Fitting a minibinder to the signal recognition particle 19 kDa protein

How can a small helical protein cover a surface that mixes exposed aromatic rings, positive charges and loop backbone? Greasy groups favor burial, while polar groups need new partners once water is pushed aside. This is the problem posed by the signal recognition particle 19 kDa protein of Candidatus Bathyarchaeota archaeon.

The target sequence: MRKPGRAVVWPANIDAKKTRGKGRKISIGSAVEAPRLEEVVEAAARLGLSPIPVPHSALPREWWNKTGYVIIERKGKGKIQVLRELASEVAKARKTKS

The starting binder, 87 residues long: MLSFREWERRNLRLAGEMNRAIEAVVEEYSEATRRRALEVIRRILELIELPVRVSPGERRRYEMMVMATRENAKPVLYTIRLDEAMQ

Predicted structure:
């Protein structure tokens, strides 16, 4: 039986202001500062990843900071590649705002 | 009776196990991954009911961690139920 091509993405996974011990999974140079769950959900939608947000969860080392997470479809990509694309898409969206 | 330092260490370890269990339920859905996630929830909730030796300087952090642990269990249960509906 094939596994679903889904993944869990925490905003901290792409957050330049987090250490890897606090959840960042891509390089700081690829990450964005303090991404909001809404930004990650919108980025996933633009990339066609069918996002399902799950608010009010926290990573272990920041149990007081409830950022939520989003479930996405990886569309055949590895999780780290998807994280890089999400960070890039968030950065693009931020640049188009006046 | 646990010291706050030992209780905090156990709480963070179980919270890490819970996050991995969430990921396993979502990424490799099965009865076994659901059962494991529910078991980790049970262990975390049992931990926060144990008597803990907490100094006045630790009281606020302890209370915040207990509250966060209870609140984090809710999204996990929602995620398990969401996966069931998708089956």
């Amino acid at each position: 039986m094939r596994k679903p091509g889904r993944a869990v993405v925490w905003p901290a996974n792409i957050d330049a202001k987090k250490t890897r011990g606090k959840g960042r999974k891509i390089s700081i140079g690829s990450a964005v500062e303090a991404p909001r769950l809404e930004e990650v959900v919108e980025a996933a939608a633009r990339l066609g990843l069918s996002p399902i947000p799950v608010p009010h969860s926290a990573l272990p080392r920041e149990w007081w900071n409830k950022t939520g997470y989003v479930i996405i479809e990886r569309k055949g990509k590895g999780k780290i590649q998807v994280l890089r694309e999400l960070a890039s898409e968030v950065a693009k969206a931020r640049k188009t705002k006046s | 009776m646990l010291s706050f330092r030992e209780w905090e260490r156990r709480n963070l370890r179980l919270a890490g196990e819970m996050n991995r269990a969430i990921e396993a339920v979502v990424e490799e859905y099965s009865e076994a991954t659901r059962r494991r996630a529910l078991e980790v929830i049970r262990r975390i909730l049992e931990l926060i009911e144990l008597p803990v030796r907490v100094s006045p300087g630790e009281r606020r952090r302890y209370e915040m961690m207990v509250m966060a642990t209870r609140e984090n269990a809710k999204p996990v249960l929602y995620t398990i139920r969401l996966d069931e509906a998708m089956q």

All structures and effects on binding here are computed estimates, not measurements. Each mutant is made from the running best, initially the starting binder, and compared with it. Names such as W63 always denote target residues, while binder residues are given by position.

1. Would the binder hold on more firmly with N to L at position 72, where the asparagine, on helix 3, hydrogen-bonds to the backbone of A58? No, it is predicted to hold about as firmly, and the running best stands. Leucine rests against W10 and P60, but position 19 loses both contacts and position 79 loses its hydrogen bond to Y69. Gains and losses probably cancel.

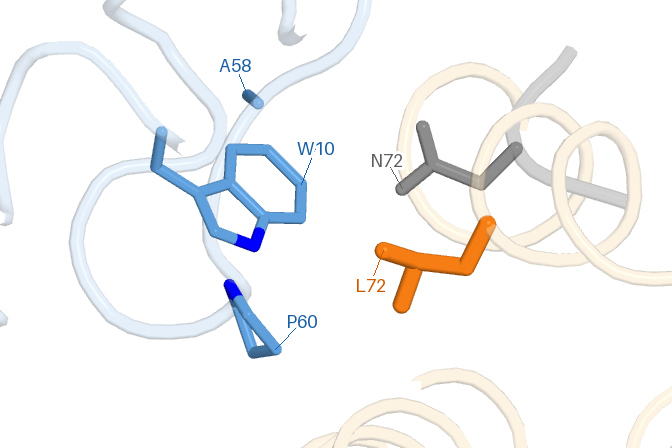
N to L at position 72, overlaid near W10, A58 and P60, with the old side chain gray, the new orange and target residues blue. These views use one predicted model apiece and draw its polar contacts as dashes; a bond that most other predictions lack is treated as absent in the text.

2. Is recognition compromised by A to M at position 15, which touches P60 from helix 1, together with Y to F at position 78, which touches V54 from helix 3? Yes, predicted recognition suffers. No reliable bound structure emerges, and neither change can be blamed alone.

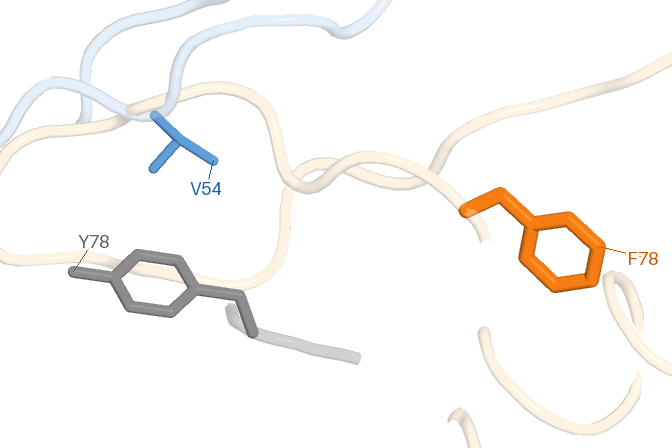
Y to F at position 78, overlaid on the earlier pose beside V54.

3. Is it favorable to combine M to I at position 65 with Y to I at position 78, replacing helix 3 contacts with W63 and V54, respectively? No, the prediction is strongly unfavorable, and the binder's placement becomes uncertain. Isoleucine branches close to the backbone and may fit poorly at either site.

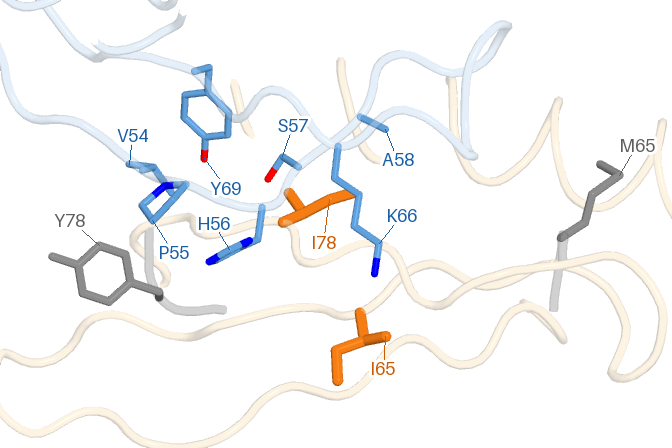
Y to I at position 78 and M to I at position 65, overlaid near V54, S57, K66 and Y69.

4. Weaker or stronger: E to R at position 27, where the helix 1 glutamate touches A7, hydrogen-bonds to the V8 backbone and forms a salt bridge with K79? Far weaker, by prediction. There is no dependable pose to inspect, but arginine plausibly turns attraction to K79 into repulsion.

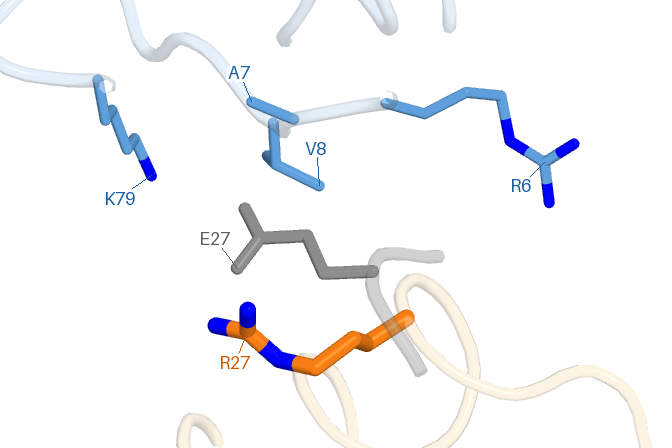
E to R at position 27, overlaid near R6, A7, V8 and K79.

5. Does N to Q at position 72, lengthening the amide that bonds to the A58 backbone, enhance binding? No, predicted binding is essentially unaltered, and asparagine stays. Glutamine only grazes A58, which suggests that the original hydrogen bond contributes little.

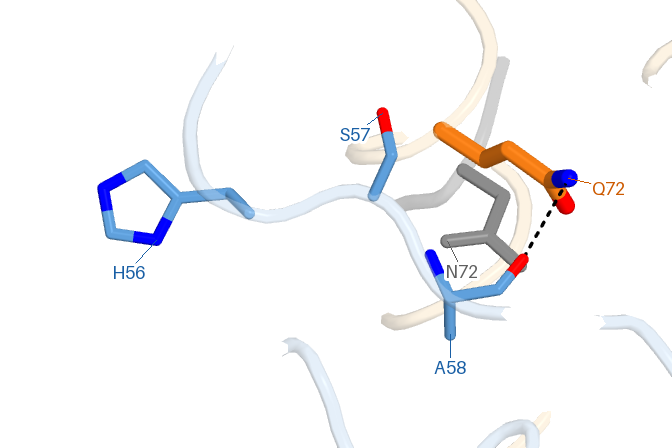
N to Q at position 72, with H56, S57 and A58.

6. Would the grip be firmer with A to W at position 15, beside P60, and E to W at position 27, beside A7, V8 and K79? Yes, the modelled grip is firmer, and this mutant becomes the running best. Tryptophan at position 15 lies against P60 and W63 and hydrogen-bonds to the A58 backbone. The one at position 27 meets A7, R74 and K79, with a backbone hydrogen bond to R74. Broad rings probably bury more surface, though the credit cannot be divided.

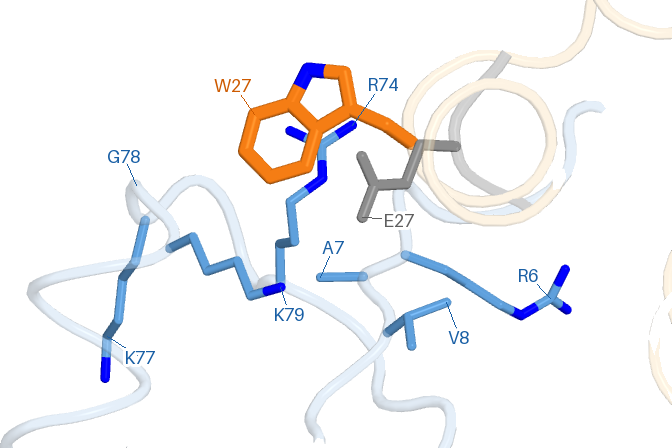
E to W at position 27, with A7, V8, R74 and K79.

7. Does D to E at position 83 compromise recognition, given that this helix 3 aspartate now forms salt bridges with K3 and R6? No, predicted recognition improves greatly, and the change is carried forward. Glutamate pairs with R6 alone, while position 87 gains contact with K3 and position 75 with S57. The extra reach may let the helix settle more comfortably.

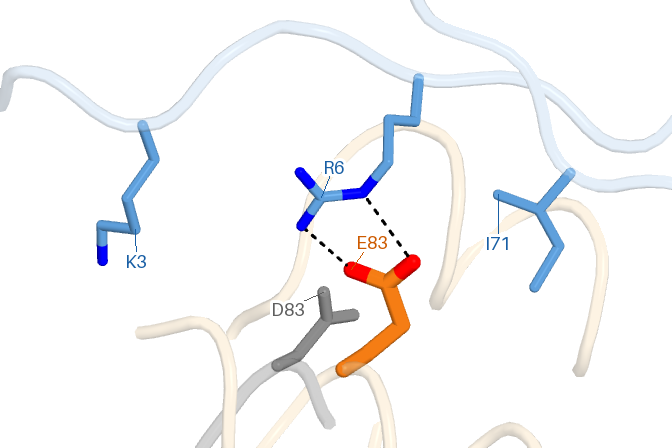
D to E at position 83, with K3, R6 and I71.

8. Position 19, on helix 1, touches W10 and bonds to the A58 backbone, while position 87, at the tail, hydrogen-bonds to K3. Is N to Y at position 19 with Q to E at position 87 favorable? No, the pair is computed to be unfavorable. Tyrosine adds contacts with L59 and P60, and glutamate forms a salt bridge with K3. However, position 15 loses its A58 bond and W63 contact, and position 23 its bond to W10, perhaps through crowding by the ring.

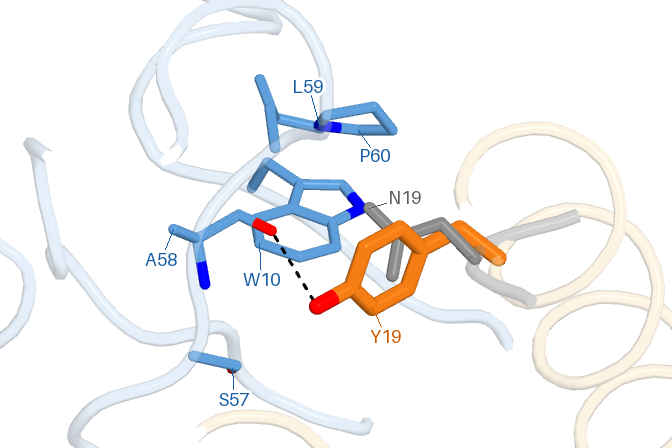
N to Y at position 19, with W10, A58, L59 and P60.

9. Weaker or stronger: V to T at position 26, where the helix 1 valine nestles among R6, A7, V8 and I71? Weaker, in the prediction. Threonine keeps all but A7, and a hydrogen bond links its backbone to that of R6, but position 23 loses its bond to W10. A hydroxyl probably suits this greasy patch less than a methyl.

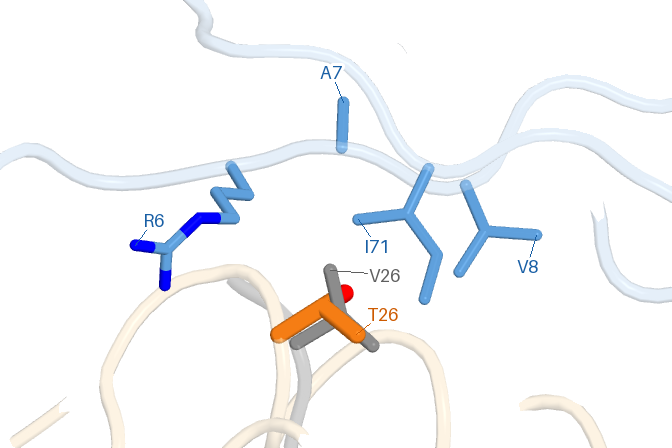
V to T at position 26, with R6, A7, V8 and I71.

10. Does N to E at position 72, where asparagine now touches S57 and bonds to the A58 backbone, enhance binding? Yes, predicted binding improves, and the change joins the running best. Glutamate keeps those contacts, adding a hydrogen bond to S57 and a salt bridge with K66; position 68 also gains a backbone hydrogen bond to K66. Since leucine and glutamine make little difference in the starting binder, charge is the likely advantage.

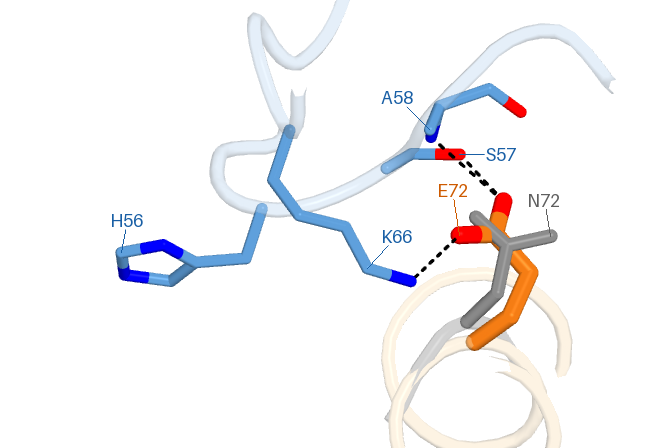
N to E at position 72, with H56, S57, A58 and K66.

11. Would the binder hold more firmly with M to I at position 64, where methionine leans on W63 from helix 3? No, it is expected to hold far less firmly. No trustworthy pose results, but the shorter, branched side chain may be unable to follow the ring as flexible methionine can.

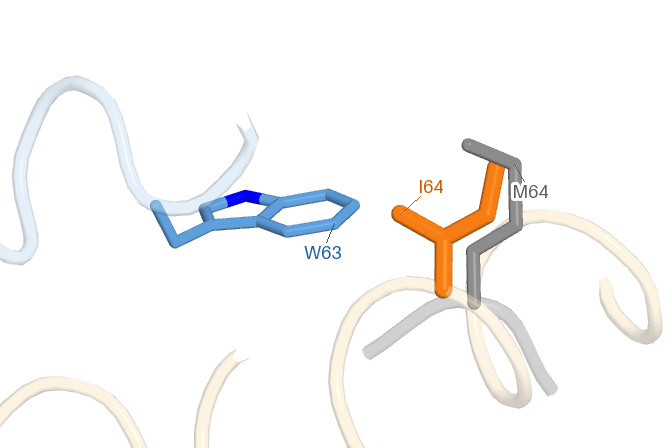
M to I at position 64, overlaid on the earlier pose beside W63.

12. Is recognition compromised by N to L at position 19, which meets W10 and A58, plus A to F at position 68, which meets W63 and K66 from helix 3? Yes, severely, according to the prediction. Leucine shifts to L59 and P60, and phenylalanine presses against A58, P60 and W63. Positions 15 and 19 lose their A58 bonds, and position 12 loses P60 and W63. Lost polarity, added bulk or both could be responsible.

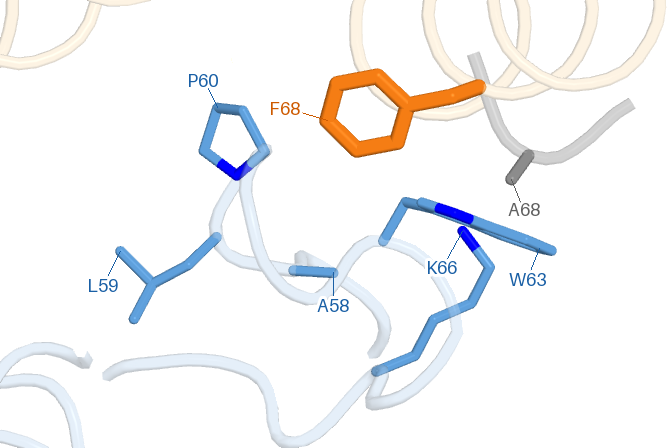
A to F at position 68, with A58, P60, W63 and K66.

13. Is E to Y at position 83, the salt-bridge partner of R6, a favorable change? No, it is predicted to be highly unfavorable. Tyrosine merely brushes R6 and I71, and positions 75, 78 and 86 lose contact with S57, V54 and I52, respectively. The charge pair seems to anchor this end of helix 3.

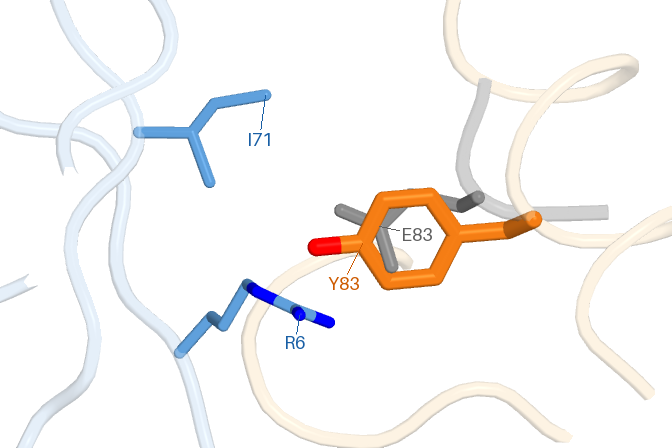
E to Y at position 83, with R6 and I71.

14. Weaker or stronger: L to A at position 12, where the helix 1 leucine sits against P60 and W63? Weaker, as modelled. Alanine scarcely reaches P60, probably leaving this hydrophobic patch less well covered.

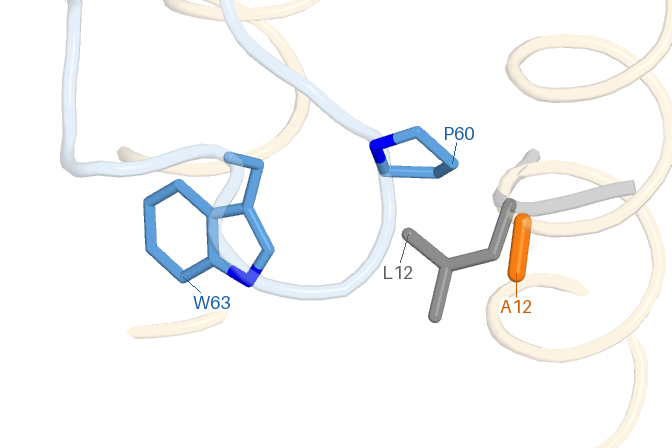
L to A at position 12, with P60 and W63.

15. Does Y to I at position 78 alone, replacing the ring that rests on V54, enhance binding? No, it sharply reduces predicted binding. Isoleucine finds no lasting contact, and farther away position 12 loses P60 and W63, while position 68 loses W63. The tyrosine may help seat the whole binder.

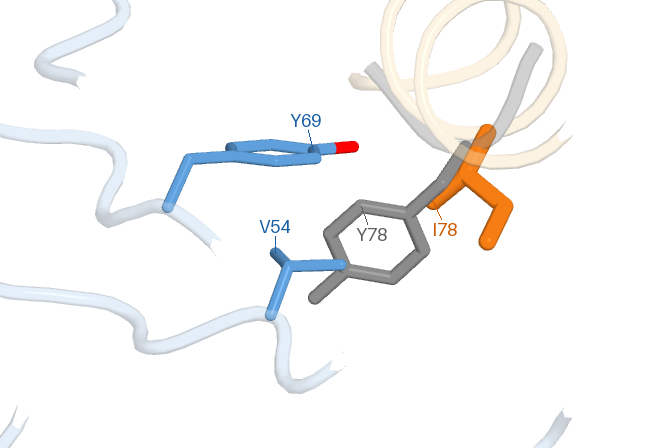
Y to I at position 78, overlaid near V54 and Y69.

16. Would the hold be firmer with W to E at position 27, now against A7 and R74, and P to Q at position 75, against S57 on helix 3? No, the computed hold is looser. Glutamate hardly meets R6, glutamine skims V54 through S57, and position 72 loses its S57 hydrogen bond and K66 salt bridge. Either change might unsettle the fit.

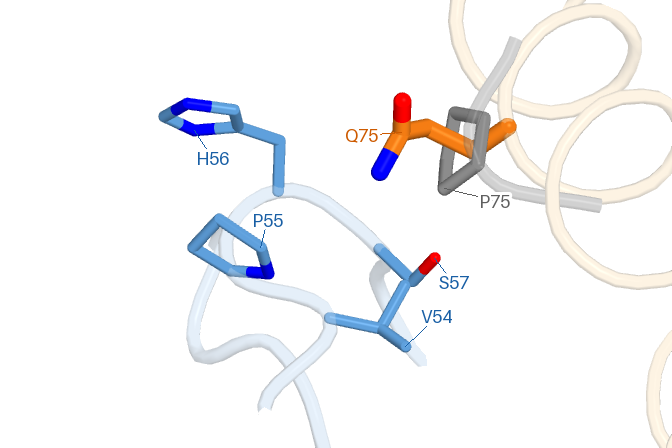
P to Q at position 75, with V54, P55, H56 and S57.

17. Is recognition compromised by Y to T at position 78, which touches V54, with T to Q at position 79, which hydrogen-bonds to Y69? Yes, predicted recognition declines. The new threonine makes no consistent contact, glutamine trades the Y69 bond for contact with I71, and position 72 loses its S57 bond. The missing ring probably matters, although this mutant does not isolate it.

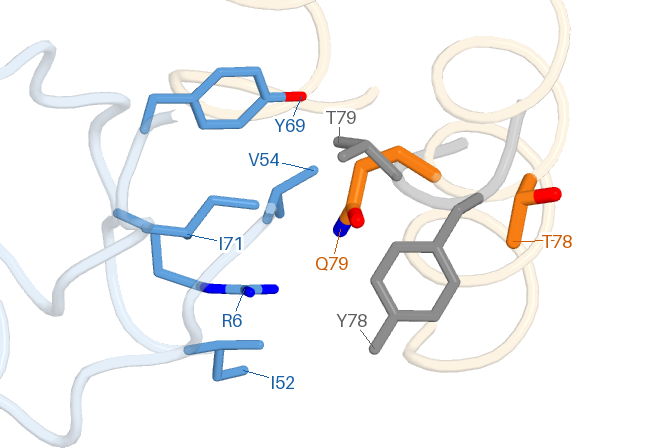
Y to T at position 78 and T to Q at position 79, with V54, Y69 and I71.

18. Is N to Y at position 19 favorable by itself, where asparagine touches W10 and bonds to the A58 backbone? No, the prediction is markedly unfavorable. Tyrosine keeps both interactions, reaches L59 and P60 and bonds to S57. Yet position 12 loses W63, and positions 23 and 68 lose their bonds to W10 and K66. Its bulk apparently costs the neighbors more than it adds.

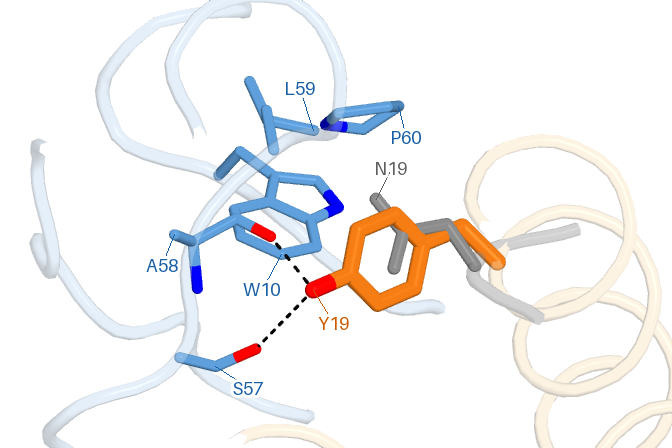
N to Y at position 19, with W10, S57, A58, L59 and P60.

The best design overall is mutant 10, predicted to bind far better than the start. It carries A to W at position 15, E to W at position 27, N to E at position 72 and D to E at position 83.

Its sequence: MLSFREWERRNLRLWGEMNRAIEAVVWEYSEATRRRALEVIRRILELIELPVRVSPGERRRYEMMVMATREEAKPVLYTIRLEEAMQ

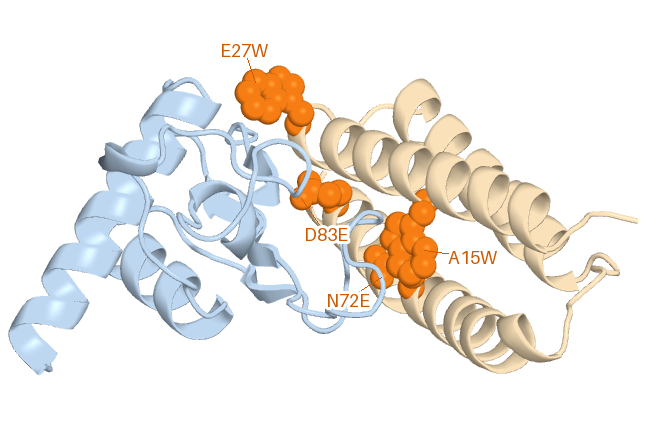
The final complex, target pale blue and binder pale orange, with side chains that differ from the start as orange spheres.

The predictions favor a binder that covers the target's hydrophobic patches and meets its positive charges with acids of sufficient reach. On helix 3, that means glutamate at position 83 for R6 and at position 72 for K66 and S57, with tyrosine at position 78 over V54 and flexible methionine at position 64 against W63. On helix 1, they favor leucine at position 12, compact polar asparagine at position 19, nonpolar valine at position 26, and tryptophans at positions 15 and 27, whose benefit is seen only as a pair.

They argue against arginine at position 27, isoleucine at position 64 or 78, shrinking position 12, adding a hydroxyl at position 26 and removing the charge at position 83. They also disfavor a bulky ring at position 19, and possibly at position 68, where new contacts come at the expense of the neighbors.